Recognition of a SufBD protein by an antibody Fv

The target was a SufBD protein from Eubacteriales, or possibly a single domain of one.

Target sequence: MEISSYIACLTGKDAKAACALTEQIAAESRDSGHWAPHLADFAALLQHKNSLVRNRGIYILAANAKWAGQEEFGILMDEFLRHITDEKPITARQCIQALPEIAAAQPGLVPRIRKMLEHADLTGYRDSMRPLLLKDIAAVLEQLP

Starting Fv: VH: QVQLQESGPGLVKPSETLSLTCTVSGFPITRSIVHWVRQAPGKGLEWLGVILGTGTTNYNTPFTSRLTISVDTSKNQFSLKLSSVTAADTAVYYCARRYSGALAHWGQGTLVTVSS VL: EIVLTQSPDFQSVTPKEKVTITCRASQSVRNFLHWYQQKPDQSPKLLIKHASTLESGIPSRFSGSGSGTDFTLTINSLEAEDAATYYCQQNDIVPITFGQGTKLEIK

Predicted structure:
Amino acid sequence: MEISSYIACLTGKDAKAACALTEQIAAESRDSGHWAPHLADFAALLQHKNSLVRNRGIYILAANAKWAGQEEFGILMDEFLRHITDEKPITARQCIQALPEIAAAQPGLVPRIRKMLEHADLTGYRDSMRPLLLKDIAAVLEQLP
Amino acid sequence: QVQLQESGPGLVKPSETLSLTCTVSGFPITRSIVHWVRQAPGKGLEWLGVILGTGTTNYNTPFTSRLTISVDTSKNQFSLKLSSVTAADTAVYYCARRYSGALAHWGQGTLVTVSS
Amino acid sequence: EIVLTQSPDFQSVTPKEKVTITCRASQSVRNFLHWYQQKPDQSPKLLIKHASTLESGIPSRFSGSGSGTDFTLTINSLEAEDAATYYCQQNDIVPITFGQGTKLEIK
Repeated sequence: MEISSYIACLTGKDAKAACALTEQIAAESRDSGHWAPHLADFAALLQHKNSLVRNRGIYILAANAKWAGQEEFGILMDEFLRHITDEKPITARQCIQALPEIAAAQPGLVPRIRKMLEHADLTGYRDSMRPLLLKDIAAVLEQLP
Repeated sequence: QVQLQESGPGLVKPSETLSLTCTVSGFPITRSIVHWVRQAPGKGLEWLGVILGTGTTNYNTPFTSRLTISVDTSKNQFSLKLSSVTAADTAVYYCARRYSGALAHWGQGTLVTVSS
Repeated sequence: EIVLTQSPDFQSVTPKEKVTITCRASQSVRNFLHWYQQKPDQSPKLLIKHASTLESGIPSRFSGSGSGTDFTLTINSLEAEDAATYYCQQNDIVPITFGQGTKLEIK
């Protein structure tokens, strides 16, 4: 099955099938670099209008951070880190919560991750969500070496 | 069939801007990573920078003030502009697609000579 | 910046012999080191990725080994068509860097 078929599923209308595929790819990525040739395809999900699609990109990229060199993953991280303040607070939280796994796989990116978290502008979020994002950021900053 | 092809003027005057295009086919441009690399005559390979098909760039430090890399997805083209050129910028310029962690697909290269 | 130093710079070799080219990195690049072949007036061609993985379509007489700072490209039973310049390249640390090249000629 070609990568385009997987991307079509991840961006398609069947959310249950897309979620199952995301979990399958992430699970396979724990022990294999099979999906690492397609990181640019998964990074493109981060610009999707549907936040569920962006969440799937976040999960798959984080699971594959260990299979890429710092140069390759670093350019993808420029787009990834923008989602620390994603317009949807649930997606922003998932992005922040994914950062410890990425930092472990990519120690050279830790300074960029720390800087982005420390300078995150949360003023655009509702009062009910802002404390949750602050808590997530603080927790991640404590985990960074 | 993955293909990349560089094009542009072969001669550029000193102090002017070198402008090249890389026309691509056989892969989805918006889901790609393309590098620019150059090679002065008789010399080794020098990395200039990288662009994601979504537009994000990273440039090699000596070039950050003079280099612009861009993408036009509607034309299947990546572009390079290098301003304020000198004879030291005379080289063969390549675009290359990163695939599976390495530069797997290269264009044929285009020679640019900087001369009065 | 990671400096990649290849050895030798130039070698004149006899067909059917084994050729070994080394690449030494100024600090560890783990296994994110790749080898390219460039024939006169041609673009570089990927041979080996991630230190030891042979690229599809490349003859099995080419092999790579090493990790960290010391890497080797080996050509078993050299053929005349292998006359070219060979480059190592790392992409673990930005900026991407290439070795200075090793030119092989046929005696």

The site was mostly helical. It combined the acidic residues D41, E71, E72 and E79 with a hydrophobic patch at I75 and L76, and with loops at P37 and A68–G69. Target residues carry no prefix, whereas binder residues are marked H: (heavy chain) or L: (light chain) and numbered sequentially along each chain. All structures and binding outcomes were predicted by computer, and none was measured.

1. The first trial made L:F32L/L:I93V in the starting design, where L:F32 lay against A68 and G69 and L:I93 grazed Q70. With these edits in place, the binder was predicted to underperform the start, which remained the running best. No reliable pose emerged. A flat ring may have covered the small loop residues better than leucine could, although the two edits were not separated.

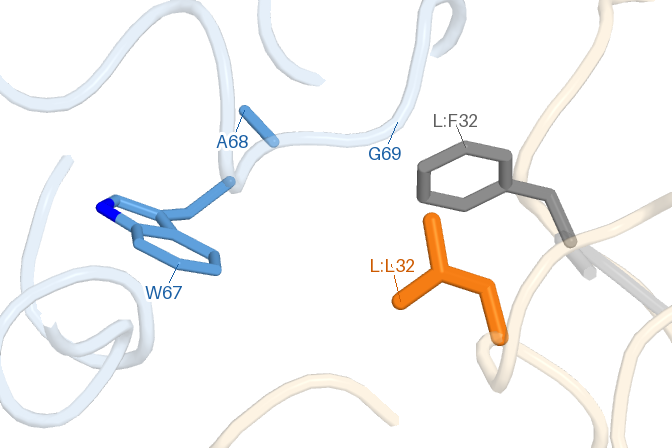
L:F32L beside W67, A68 and G69, with the old side chain in gray, the new one in orange and target residues in blue. The close-ups each come from a single predicted structure, whose polar contacts are dashed; the text counts only contacts that most of the models share.

2. H:S100I/L:I96Y enlarged a serine that rested on P37 and an isoleucine that rested on E71. According to the prediction, the pair made the binder worse at holding the target, and it was dropped. The variant could not be placed with confidence. Either larger side chain might have crowded the interface.

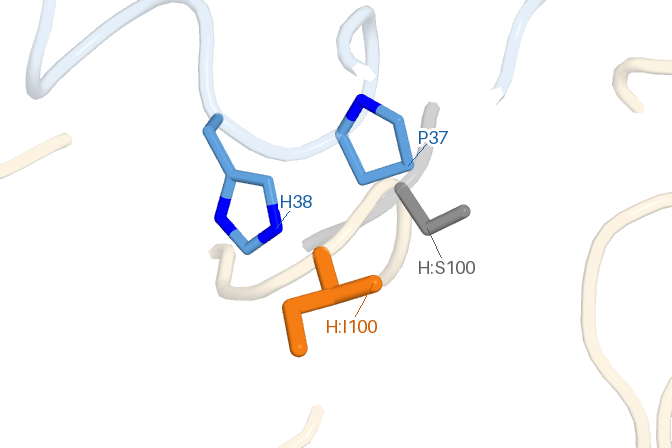
H:S100I near P37 and H38.

3. H:T54N replaced a CDR-H2 threonine that touched Q47 and hydrogen-bonded to E79. The variant was expected to bind less avidly than the running best and was set aside. Its pose was uncertain. Asparagine can also donate hydrogen bonds, so the shape of threonine or the placement of its hydroxyl probably mattered more than polarity alone.

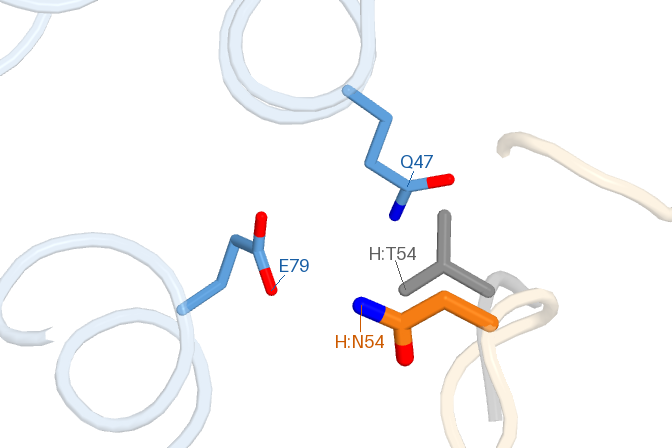
H:T54N with Q47 and E79.

4. H:T54L/H:T57R changed the same threonine along with another that only brushed I75 and D78. The modelled result was poorer binding, and neither edit was kept. There was no dependable pose, but a leucine side chain cannot hydrogen-bond to E79. That fitted a preference for threonine at H:54, though the arginine may have contributed.

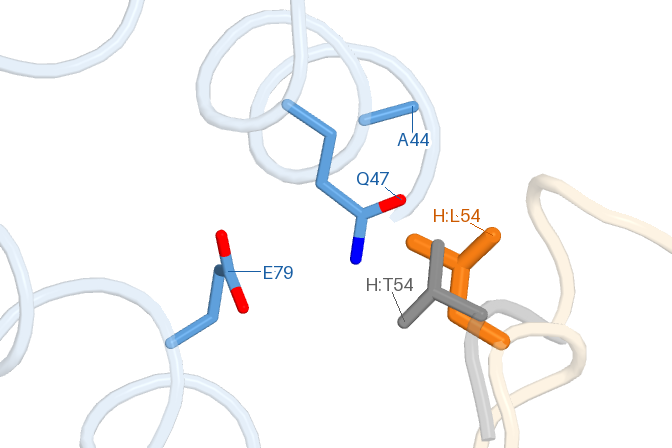
H:T54L near A44, Q47 and E79.

5. H:S100D placed a carboxylate at the CDR-H3 position that lay against P37. Predicted binding went up, and the variant became the running best. The aspartate still rested on P37, while L:D92 gained a backbone-to-backbone hydrogen bond with E71. The local contact did not explain the gain, which may have reflected a small shift in how the Fv sat.

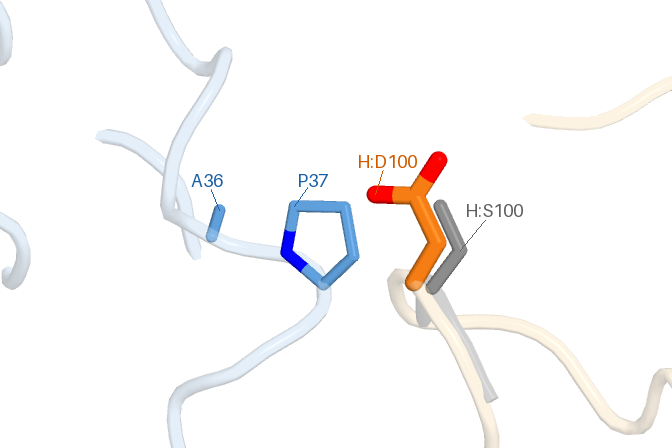
H:S100D beside A36 and P37.

6. H:L52D/L:I96V altered a leucine nestled against I75, L76 and E79 and shortened the isoleucine on E71. With these edits in place, the modelled binder fell far short of the running best, which stood. No trustworthy pose was found. The likeliest cost was a negative charge set against a hydrophobic patch and next to E79, but the valine's share was unknown.

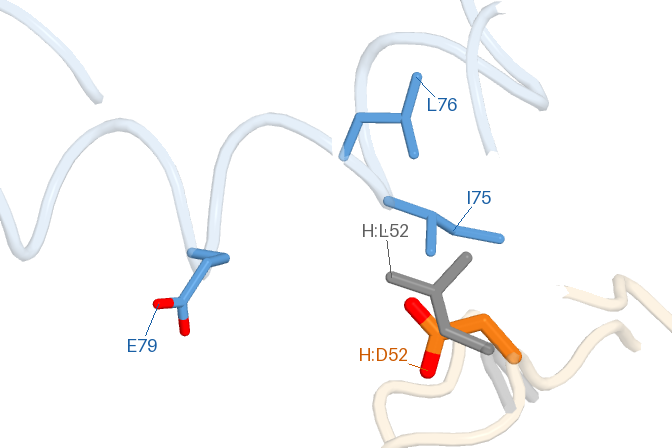
H:L52D with I75, L76 and E79.

7. H:R31Q neutralized a CDR-H1 arginine that lay against D41 and A44 and formed a salt bridge with D41. According to the prediction, the edit made the binder much worse at holding the target, and it was rejected. The pose was unresolved. Glutamine is polar but cannot form an ion pair, which suggested that D41 needed a positive partner.

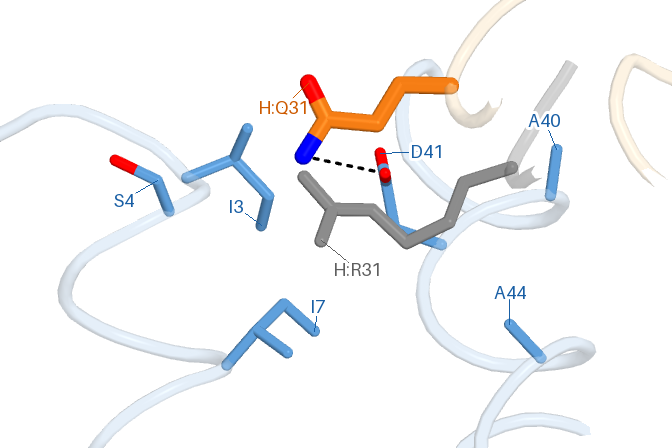
H:R31Q with I3, S4, I7, A40, D41 and A44.

8. H:T57S/H:D100T/H:G101E changed the threonine skirting I75 and D78, the aspartate on P37, and a glycine at the edge of E72. The variant was expected to bind far less avidly than the running best and was discarded. It gave no reliable structure. A glutamate near E72 could have brought both repulsion and crowding, and losing H:D100 may have added to the cost.

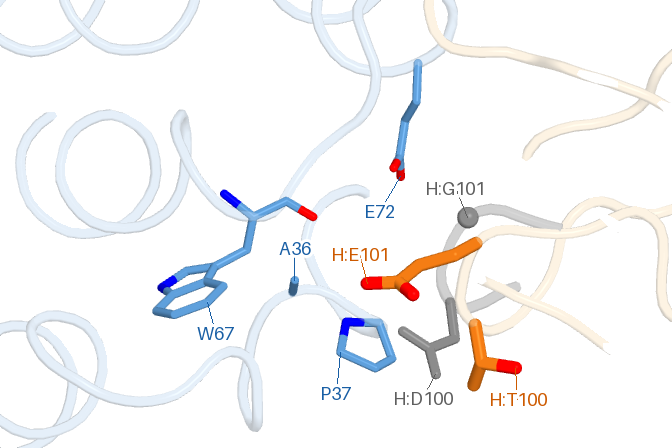
H:D100T/H:G101E near A36, P37, W67 and E72.

9. H:I33F put an aromatic ring in place of a CDR-H1 isoleucine that touched A40. The modelled result was better binding, and the edit was carried forward. H:F33 lay against E72, I75 and L76. Elsewhere, H:R98 settled against E71 and L:R30 hydrogen-bonded to the backbone of K66 and A68, while H:R31 left A44 and H:L52 left L76 and E79. The larger side chain probably helped by reaching the hydrophobic patch.

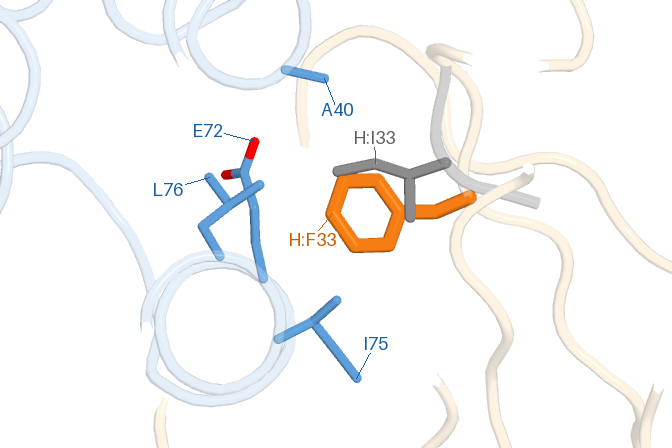
H:I33F with A40, E72, I75 and L76.

10. H:L52N/H:N58Y replaced the leucine on I75 and an asparagine that only just reached the same residue. Predicted binding went sharply down, so the running best was unchanged. H:N52 still touched I75, and H:Y58 lay against G74 and I75 and hydrogen-bonded to R112. These added contacts did not explain the loss. As in trial 6, a polar residue at H:52 may have suited the hydrophobic surface poorly, although neither trial isolated it.

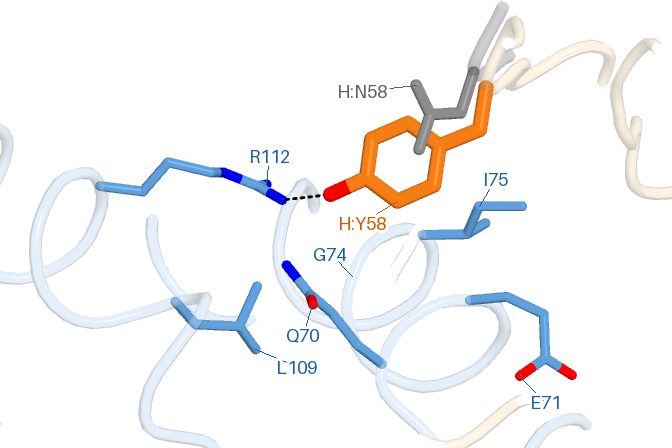
H:N58Y with Q70, E71, G74, I75, L109 and R112.

11. L:F32N removed the CDR-L1 ring, which by then covered W67, A68 and G69. With the edit in place, the binder was predicted to trail the running best by a wide margin, and phenylalanine stayed. The asparagine scarcely reached K66 and A68. The heavy chain's contacts also shifted, with H:V50 moving from I75 to E71 and H:T56 leaving D78. Together with trial 1, this suggested that the target loop favored a broad aromatic face.

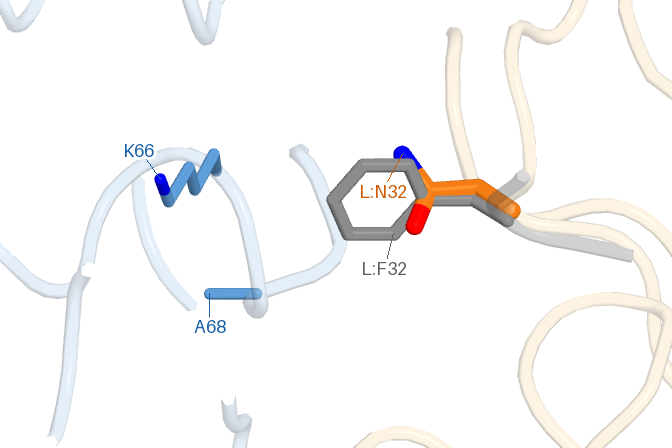
L:F32N near K66 and A68, with the old binder laid onto the new pose.

12. The next trial combined H:N58D/H:R98K/L:D92N. Beforehand, H:N58 grazed I75, H:R98 formed salt bridges with E71 and E72, and L:D92 shared a backbone hydrogen bond with Q70. According to the prediction, the edits made the binder better at holding the target, and all were retained. H:D58 rested on I75, H:K98 kept the salt bridges, and the backbone bond to Q70 passed to L:N91. Removing a negative charge at L:92 may have suited this acidic site, but no single edit could be credited.

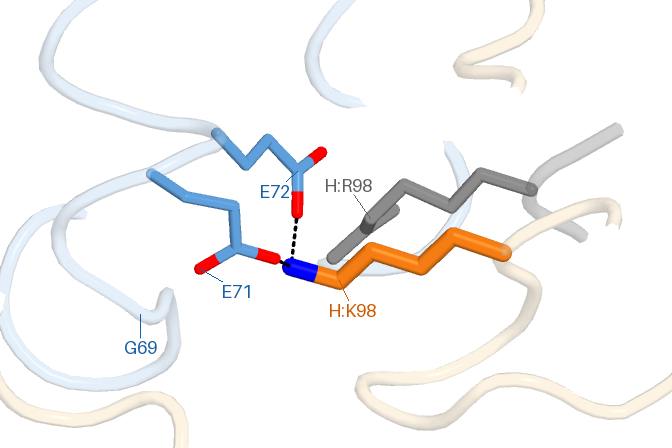
H:R98K beside G69, E71 and E72.

13. H:R31K/H:K98P changed the arginine that touched A40 and paired with D41, and the lysine that paired with E71 and E72. The variant was expected to bind more avidly than the running best and took its place. H:K31 preserved the salt bridge to D41, whereas H:P98 merely brushed E72, and H:H35 lost contact with E71. The contacts did not account for the gain. Proline might have stiffened CDR-H3 in a useful shape, or lysine might have fitted better at H:31.

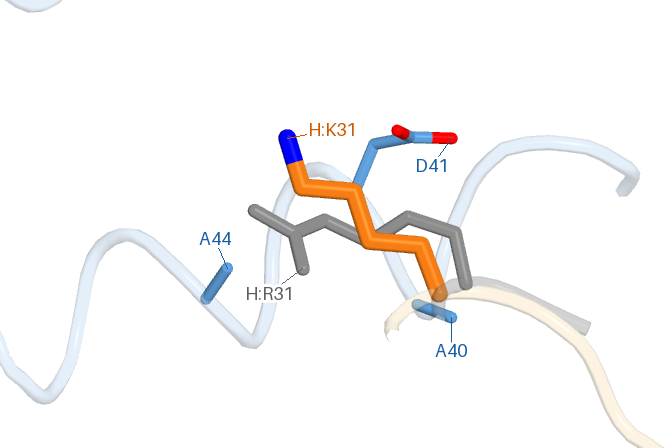
H:R31K with A40, D41 and A44.

14. H:F33R/H:D100K/L:N91L replaced the ring on E72, I75 and L76, the aspartate on P37, and an asparagine hydrogen-bonded to E71 and, through its backbone, to Q70. The modelled result was far poorer binding, and the edits were abandoned. No credible pose remained. Placing a charge on the hydrophobic patch, reversing the charge at H:100 and removing a polar partner of E71 were all plausible causes.

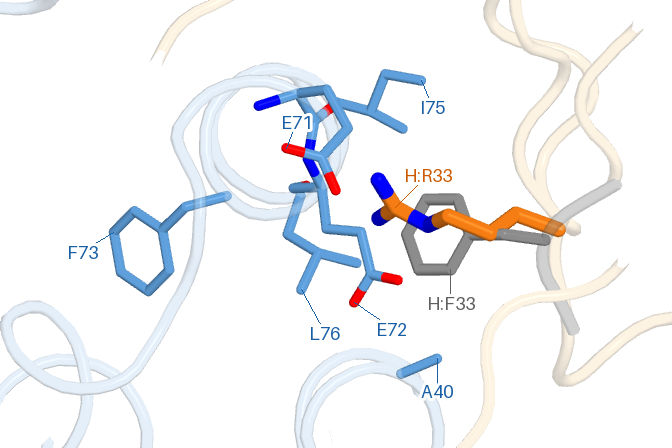
H:F33R with A40, E71, E72, F73, I75 and L76, the variant laid onto the earlier design's pose.

15. L:I93N put a polar side chain in place of a CDR-L3 isoleucine that lightly touched Q70. Predicted binding was essentially flat, and the running best was kept. The asparagine made the same glancing contact, so this side chain probably contributed little to recognition.

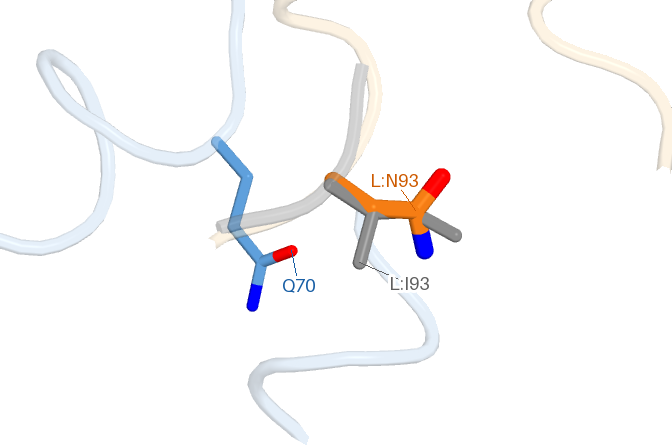
L:I93N beside Q70.

16. H:P98N/L:R30F exchanged the proline at the edge of E72 and an arginine hydrogen-bonded to the backbone of K66. With these edits in place, the binder was predicted to perform far below the running best, and neither was adopted. H:N98 lay against E72 and hydrogen-bonded to it, and H:H35 regained E71, but L:F30 lost the bond to K66 and only grazed A104. Losing that bond, the rigidity of proline, or both may have outweighed the new contacts.

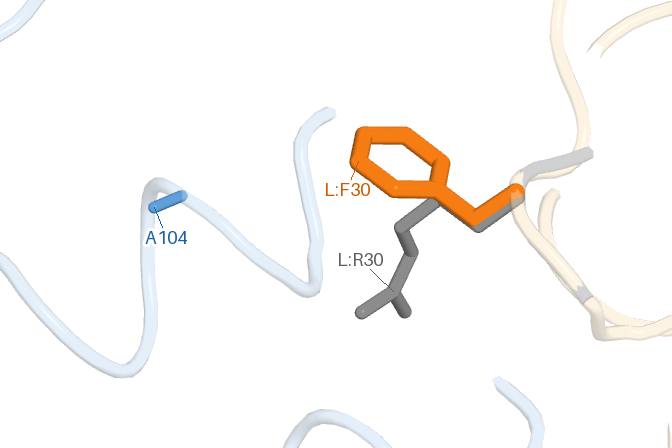
L:R30F near A104, with the old binder laid onto the new pose.

The best design overall came from trial 13 and was predicted to bind far better than the start. It differed from the start by H:R31K/H:I33F/H:N58D/H:R98P/H:S100D/L:D92N.

Final Fv: VH: QVQLQESGPGLVKPSETLSLTCTVSGFPITKSFVHWVRQAPGKGLEWLGVILGTGTTDYNTPFTSRLTISVDTSKNQFSLKLSSVTAADTAVYYCARPYDGALAHWGQGTLVTVSS VL: EIVLTQSPDFQSVTPKEKVTITCRASQSVRNFLHWYQQKPDQSPKLLIKHASTLESGIPSRFSGSGSGTDFTLTINSLEAEDAATYYCQQNNIVPITFGQGTKLEIK

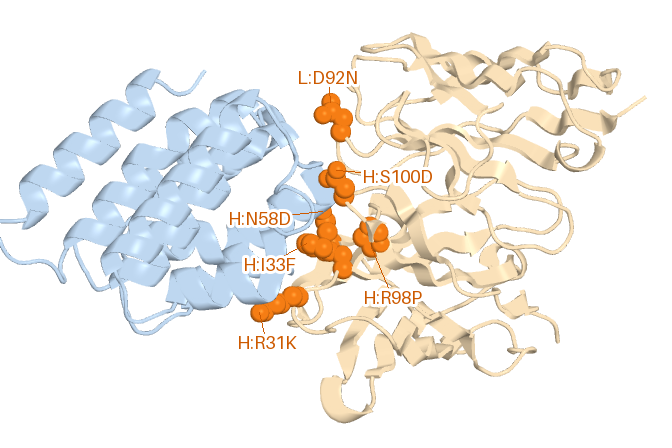
The final complex, with the target in pale blue, the binder in pale orange and the side chains that differ from the start as orange spheres.

The predictions favored a binder that covered the hydrophobic patch, with phenylalanine at H:33 on I75 and L76, and with H:V50, H:L52, H:T56 and H:D58 gathered around I75. Single edits also supported an aromatic ring at L:32 over W67–G69, a positive charge at H:31 opposite D41, aspartate at H:100 beside P37 and, at least in the starting design, threonine at H:54. The best design met Q70 and E71 through L:N91, L:V94 and L:I96, and the K66 backbone through L:R30, although none of these was tested alone. Salt bridges from H:98 appeared dispensable, and L:93 tolerated a polar replacement.

The predictions argued against neutralizing H:31 or removing the ring at L:32. Less directly, combined edits argued against polar or charged side chains at H:52 and H:33, and against a glutamate at H:101 beside E72. Additional contacts alone were no assurance of better predicted binding.